# Mutating a helical minibinder against a RusA endonuclease

Target, the RusA family crossover junction endodeoxyribonuclease of Clostridioides mangenotii: MKVEFTIPGECVSKDRPRFNNGHARTTDKTRYFEQSIKYLYGKRHYFEGLIIVSIDIYSKKPKNPSYIRPTKKDIDNMVKAVLDGLNGKAFKDDRYICELHASKHYSNDPRVEVTIEDLI

Starting minibinder, 92 residues: QGRRAVRRMRRRLRRLLARLLPARTRRRRRRAYDEIVRRDRLPPPEAFLLGYFLVNVSDILDDPEEYAGGSGREARRAARAYVEAVLRALAQ

Computed backbone of the complex, before any changes:
């Protein structure tokens, strides 16, 4: 079984600096992100065995990027937010992920592309 | 989530965006969100989706250099494009 789906918008990073103006706290943003993933996943397949997960993250290119790929957010923190959103909804526990692939890219269409696939 | 619930959420997202775009502060945008959640008695899954929408639109509008290419006009265009992406994701 293979599921592909898109989480629209910028990926959350738990370490991301806040910008001042009566802002929501970081924990609120992370909670909204994780719960919105559960909503968007909806009635898609629930995986019950060993799985392979790929997470491709697309961020808006800044005006003057220092590198051809994003560097401002740690990819492991971004992946953790995505997996926490999927946990209990797409699969019972992320312990069943036997292969995990992740990438960061610039794009004019910020989003996270997720692929979940049965190992066998 | 049934087809009727998805149609209501799509309409709700469009209505919320119309209130978020003219609001000048995160506080005013949050107030618009809170009013909809309370008035419609949104269950947690729907309230969290709207919360995700609120935070992303606010980030785009408040930091156009990070999220939209540098101008307020570009930020509003990016916020509308994000909403269209969310609407497409709901139609899947």
């Amino acid at each position: 079984m293979k599921v592909e789906f898109t989480i629209p918008g910028e990926c959350v990073s738990k370490d991301r600096p806040r910008f001042n103006n009566g802002h929501a706290r970081t924990t609120d943003k992370t909670r909204y992100f994780e719960q919105s993933i559960k909503y968007l996943y909806g009635k898609r397949h629930y995986f019950e065995g060993l799985i392979i997960v790929s997470i491709d993250i697309y961020s808006k290119k800044p005006k003057n990027p220092s590198y051809i790929r994003p560097t401002k957010k740690d990819i492991d923190n971004m992946v953790k937010a995505v997996l926490d959103g999927l946990n209990g909804k797409a699969f019972k526990d992320d312990r069943y992920i036997c292969e995990l692939h992740a990438s960061k890219h610039y794009s004019n269409d910020p989003r996270v592309e997720v692929t979940i696939e049965d190992l066998i | 989530q049934g087809r009727r619930a998805v149609r209501r959420m799509r309409r709700r997202l469009r209505r919320l965006l119309a209130r978020l775009l003219p609001a000048r502060t995160r506080r005013r945008r949050r107030r618009a969100y809170d009013e909809i959640v309370r008035r419609d008695r949104l269950p947690p899954p729907e309230a969290f989706l709207l919360g995700y929408f609120l935070v992303n639109v606010s980030d785009i509008l408040d930091d156009p250099e990070e999220y939209a290419g540098g101008s307020g006009r570009e930020a509003r265009r990016a916020a509308r494009a994000y909403v269209e992406a969310v609407l497409r994701a709901l139609a899947q």

The site combined a target helix, exposing K29, Y32, S36, Y39 and L40, with a neighbouring strand and loop carrying P8, G9 and E10. Binder helix 3 lay along the target helix, while binder helix 4 covered target P8 and G9 and reached Y39 and L40. All structures and binding changes came from a model's predictions, and none was measured.

Each candidate added mutations to the reference, the best binder so far, which was initially the starting design.

## The target helix and its neighbouring strand

The first candidate carried N to R at position 56, D to N at position 59 and A to M at position 89. It was much less likely to bind, by the model. Binder R56 hydrogen-bonded to the target's E10 backbone, and M89 reached beyond target P8 to F5 and T6. However, neutral N59 lost the salt bridge to target K29, and the binder shifted, with V55 leaving the target helix. The new contacts apparently did not repay those losses.

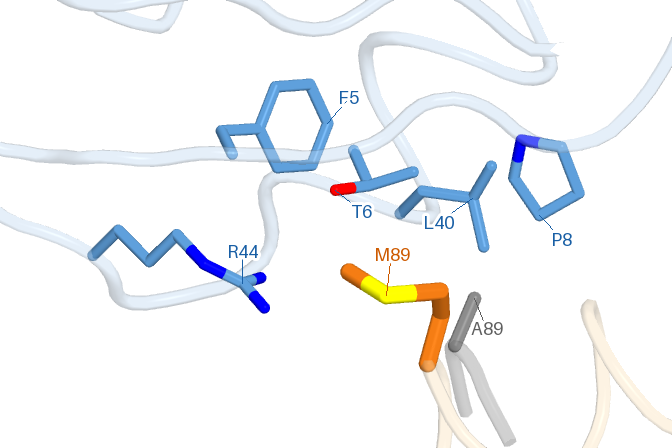
A to M at position 89 near target F5, T6 and P8, with the old side chain gray, the new one orange and target residues blue. Dashes in these pictures mark polar contacts in a single prediction; the description keeps to bonds found in a majority of the models.

Q to M at position 1, M to Q at position 9 and E to D at position 46 were together expected to reduce affinity sharply. All three surrounded target Y39. Binder M1 kept its packing but lacked glutamine's hydrogen bond, Q9 made firmer contact, and the shorter D46 traded packing for a hydrogen bond. These modest exchanges did not explain so large a drop.

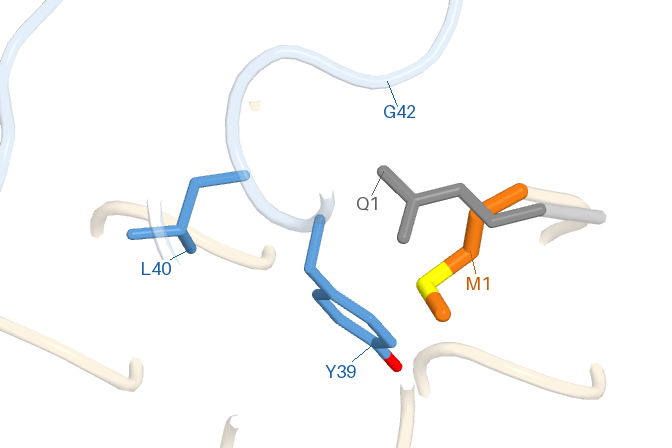
Q to M at position 1, beside target Y39 and L40.

With F to L at position 48, L to I at position 49 and A to Q at position 85, the model found binding less likely. Binder F48 had spanned target R31, Y32 and Q35, whereas leucine reached only Y32. Binder I49 added target Q35 and Q85 rested against target P8, but binder E46 left target Y39. Thinner coverage of the helix may have outweighed the gains.

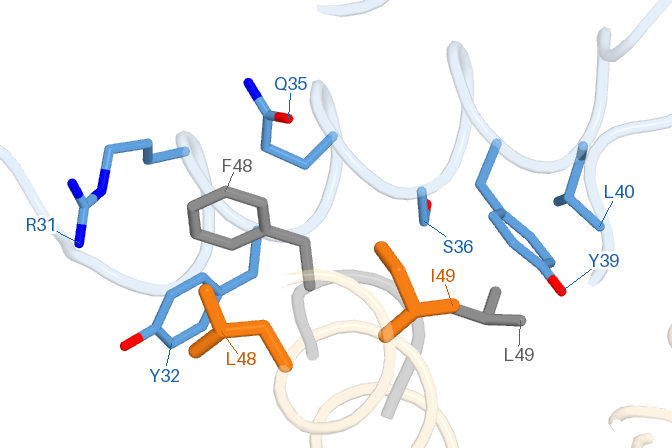
F to L at position 48 and L to I at position 49, along target R31, Y32, Q35, S36 and Y39.

The next candidate combined R to Q at position 26, E to R at position 46 and Y to K at position 52, and its expected affinity fell steeply. The model could not place it reliably, leaving the new contacts unknown. Binder Y52 had nestled against target Y32, F33 and S36, a largely aromatic patch that probably suited a charged lysine poorly.

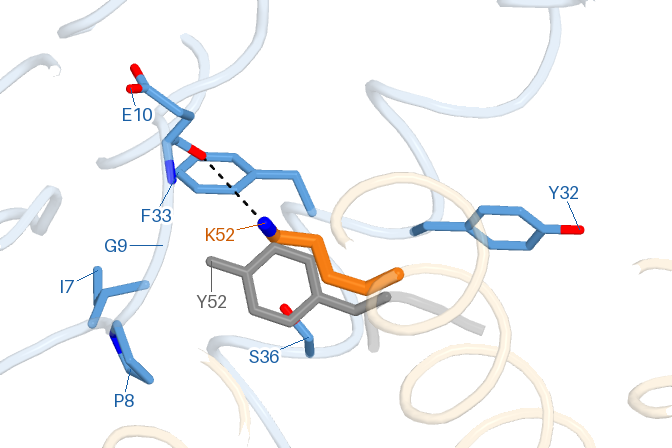
Y to K at position 52, with target Y32, F33 and S36.

L to M at position 13, R to E at position 30 and Y to R at position 82 made binding far less likely, by the model. Again no dependable arrangement emerged. Of the original residues, only binder Y82 had made substantial contact, lying over target G9. Glycine leaves backbone exposed, which a flat ring may cover better than a flexible, charged chain.

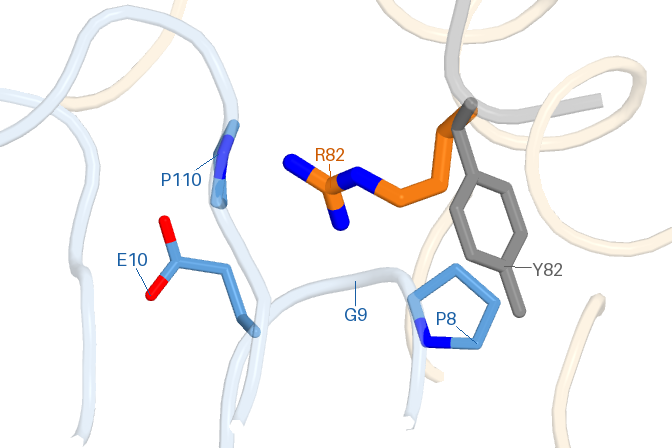
Y to R at position 82, near target P8, G9 and E10.

Lower affinity was expected from F to H at position 48, D to N at position 59 and D to K at position 63. Histidine preserved the phenylalanine's contacts with target R31, Y32 and Q35, and position 63 stayed off the interface. The clearest loss was again the salt bridge from binder D59 to target K29, suggesting that the negative charge mattered.

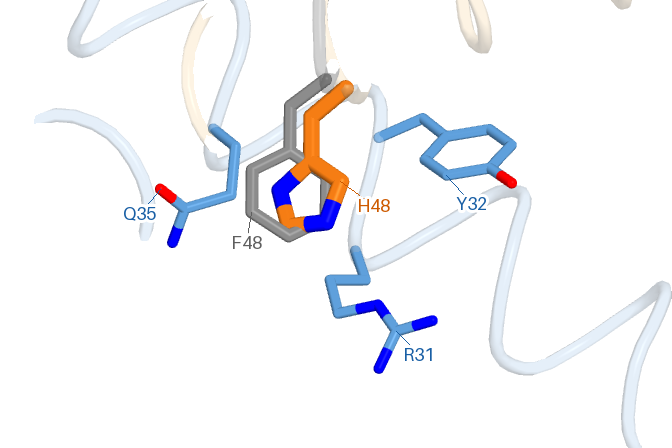
F to H at position 48, beside target R31, Y32 and Q35.

A candidate with R to M at position 27, L to R at position 49 and E to W at position 65 was far less likely to bind, by the model. Binder L49 had sat against target S36 and Y39; arginine retained only Y39, and the binder moved. Position 27 made no lasting contact and position 65 only grazed a target loop, so a long, charged side chain within the interface seemed the likeliest cause.

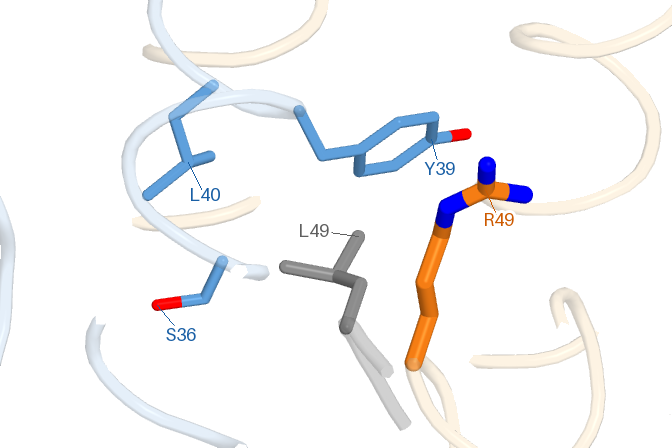
L to R at position 49, with target S36, Y39 and L40.

E to D at position 46, Y to S at position 52 and Y to M at position 82 were expected to reduce affinity. Each thinned the packing. Binder S52 kept target Y32 but lost F33 and S36, while binder D46 and M82 only brushed target Y39 and G9, respectively. A new hydrogen bond from binder N56 to the target's E10 backbone apparently fell short of compensating.

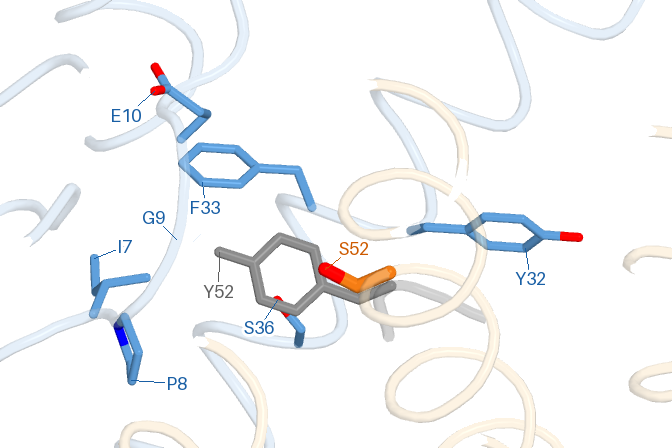
Y to S at position 52, near target E10, Y32, F33 and S36.

## The rim and the hydrophobic centre

After R to Y at position 30, P to S at position 45 and E to V at position 66, predicted affinity declined. Position 30 lost its glancing contact with target D28 and Y32, and position 45 remained at the edge of target Y39. Binder V66 gave up a salt bridge to target K72 and only skimmed K60 and K61. The binder also shifted, obscuring which change mattered.

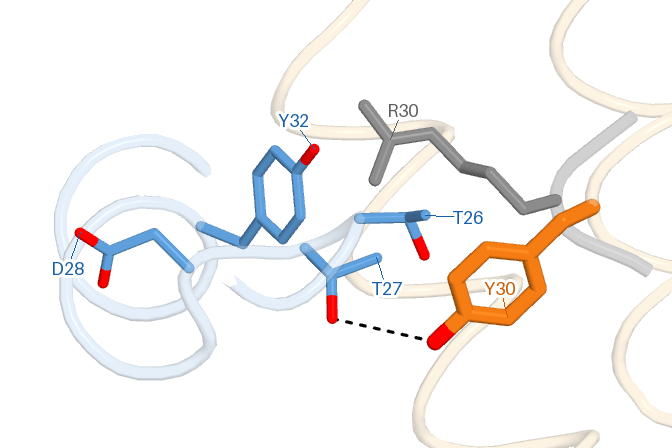
R to Y at position 30, with target D28 and Y32.

R to D at position 26, R to T at position 27 and L to W at position 90 were expected to reduce affinity greatly. Binder D26 gained a salt bridge to target R25, while T27 stayed out of contact. Binder L90 had touched both target Y39 and L40, but tryptophan held only L40, perhaps because its broad ring fitted poorly there.

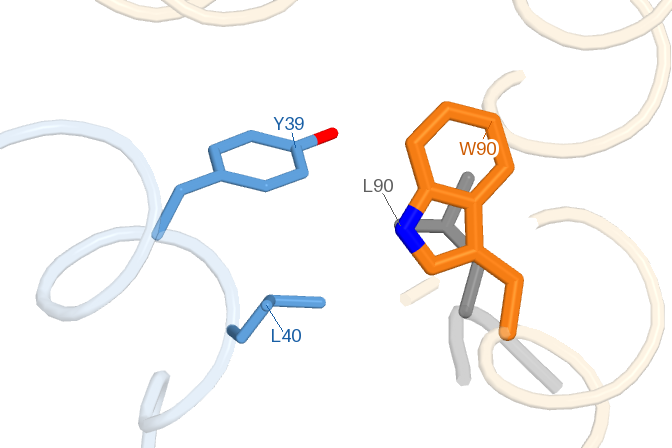
L to W at position 90, beside target Y39 and L40.

Next came L to A at position 49, Y to F at position 52 and D to L at position 59, a combination less likely to bind, by the model. Binder A49 and F52 kept their target partners, though with less bulk and no hydroxyl, respectively. Binder L59 could not pair with the charge of target K29, and V55 lost target K29 and Y32. This end of helix 3 appeared to have loosened.

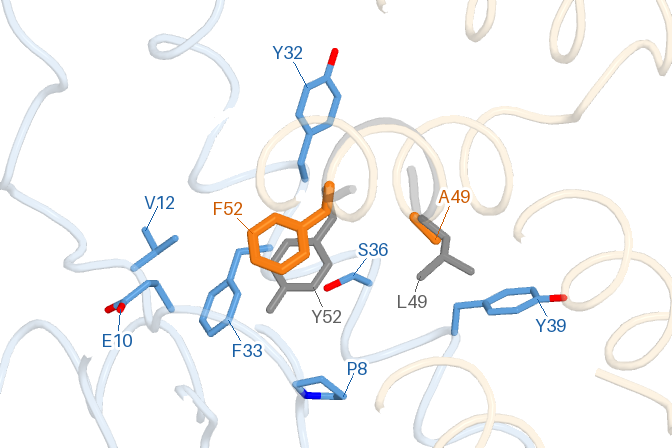
Y to F at position 52 and L to A at position 49, against target Y32, F33, S36 and Y39.

E to V at position 66, Y to R at position 67 and A to I at position 85 lowered the expected affinity. The binder loop lost both its salt bridge to target K72 and its ring contact with target E10, while binder I85 merely grazed target P8 and D109. Removing loop contacts without replacing them was a plausible cost.

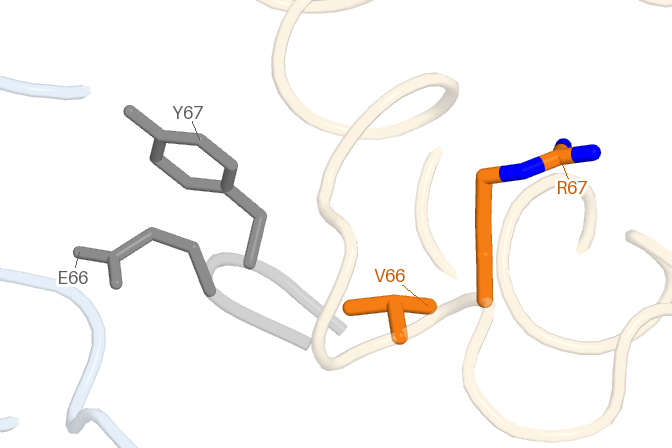
Y to R at position 67 and E to V at position 66, with the old binder overlaid on the new pose and no target residue near enough to draw.

The model made binding much less likely for Q to N at position 1, E to D at position 66 and L to Y at position 90. It gave no trustworthy placement. Shortening binder Q1 and E66 might have put target Y39 and K72 out of reach, and tyrosine might have crowded target Y39 and L40, but neither idea could be checked.

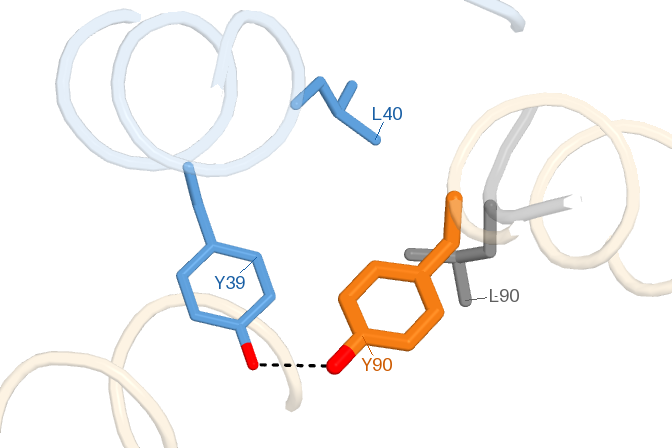
L to Y at position 90, near target Y39 and L40.

M to L at position 9, G to Y at position 51 and L to M at position 90 brought a large fall in expected affinity. Binder L9 and Y51 settled against target Y39 and Y32, respectively, but M90 scarcely reached target Y39 and L40. Binder V55 lost target Y32, F48 lost target R31, and binder R26 approached the similarly charged target R25. Bulk at position 51 may have displaced useful neighbours.

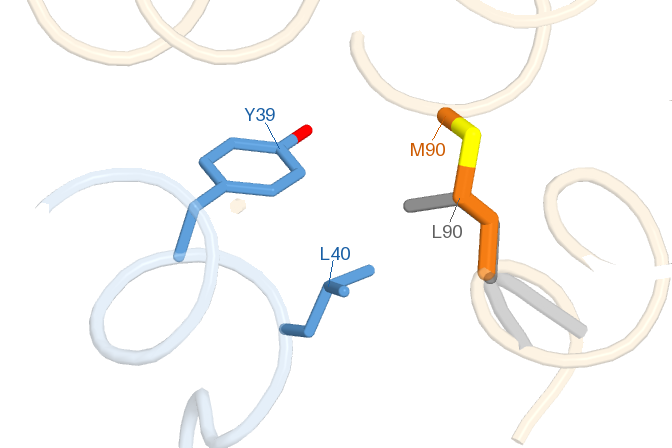
L to M at position 90, with target Y39 and L40.

## Around target R31 and P8

F to N at position 48, E to L at position 66 and Y to F at position 82 were expected to enhance affinity greatly, and this candidate became the reference. Binder N48 hydrogen-bonded to target R31 while still lying against Y32 and Q35; an amide can accept a bond from arginine, which may have suited this polar edge. Binder F82 covered target P8 as well as G9, and A85 also closed onto P8. Binder L66 exchanged the salt bridge to target K72 for packing against K60, although Y67 left target E10. The salt bridge was thus dispensable here, but no mutation could be credited alone.

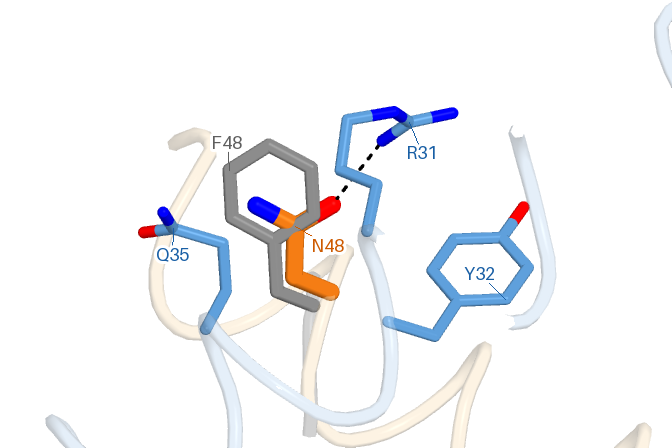
F to N at position 48, beside target R31, Y32 and Q35.

Against this reference, G to V at position 51, A to Y at position 68 and F to M at position 82 made binding far less likely, by the model. Binder M82 retained target P8 and G9, and Y68 gained target K60. Binder V51 pressed on target Y32, while V55 lost that ring and N48 lost its bond to target R31. As with tyrosine earlier, a side chain at position 51 seemed to disturb its neighbours.

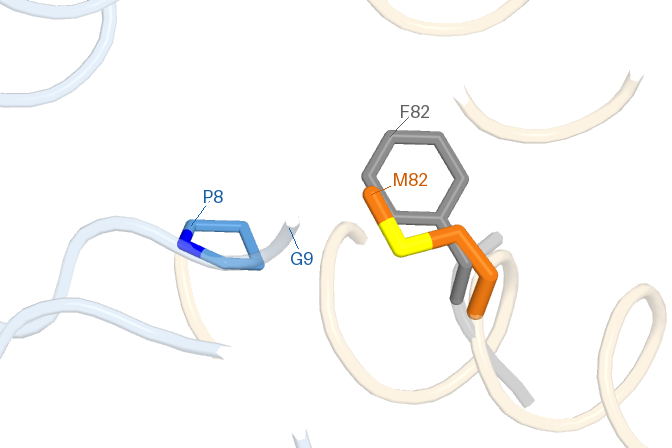
F to M at position 82, over target P8 and G9.

E to Q at position 46, F to V at position 53 and A to V at position 89 gave a candidate more likely to bind, by the model, and it became the reference. Binder Q46 stayed against target Y39, and position 53 remained out of contact. Binder V89 extended from target P8 to T6 and L40, suggesting that a compact, branched side chain filled spare room. Elsewhere, binder M9 met target Y39, N48 gained a backbone hydrogen bond to target S36, and N56 bonded to the target's E10 backbone. Any of these could have contributed.

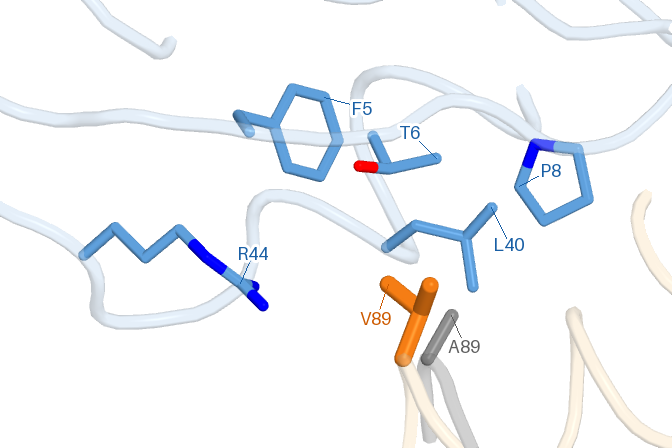
A to V at position 89, among target T6, P8 and L40.

N to F at position 48, F to Q at position 82 and L to I at position 87 were expected to reduce affinity sharply. The restored phenylalanine touched target R31 without the hydrogen bond. Binder Q82 kept target P8 but uncovered G9, N56 lost its bond to target E10, and position 87 remained off the interface. This supported an amide at 48 and a ring at 82, without separating their effects.

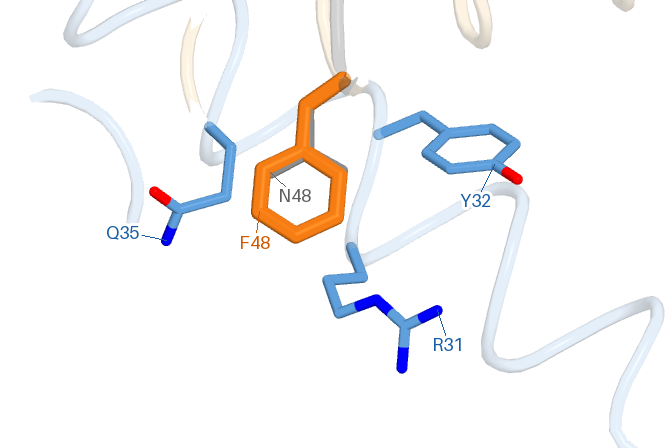
N to F at position 48, with target R31, Y32 and Q35.

## The whole interface

The best design carried N48, L66 and F82, followed by Q46, V53 and V89. It was far more likely to bind than the starting design, by the model, and its interface was predicted with confidence.

Final sequence: QGRRAVRRMRRRLRRLLARLLPARTRRRRRRAYDEIVRRDRLPPPQANLLGYVLVNVSDILDDPELYAGGSGREARRAARAFVEAVLRVLAQ

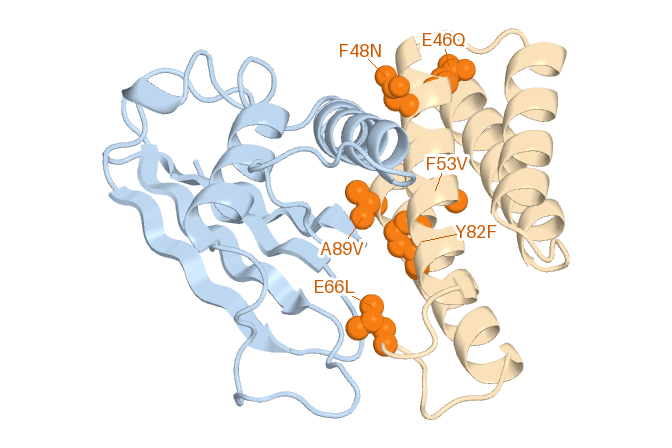
The final complex, with the target pale blue, the binder pale orange and side chains that differ from the start as orange spheres.

The predictions favored a hydrophobic centre with polar contacts around it, though grouped mutations left each preference an inference. Binder L49 and L90 covered target Y39 and L40, with M9, P45 and Q46 also surrounding that tyrosine. Binder Y52 lay against target Y32, F33 and S36 and hydrogen-bonded to the P8 backbone. Around target P8, the model preferred a phenyl ring at binder position 82 and compact nonpolar side chains at 85, 86 and 89.

At the edges, it favored an amide at position 48 for target R31, an acid at 59 for target K29, and leucine at 66 against target K60 and P62. Binder N56 and Q92 added hydrogen bonds to the target's E10 backbone and R44, respectively. The predictions argued against positive charge at binder positions 49, 52 or 82, large rings at 90, neutralising 59, and enlarging the glycine at 51.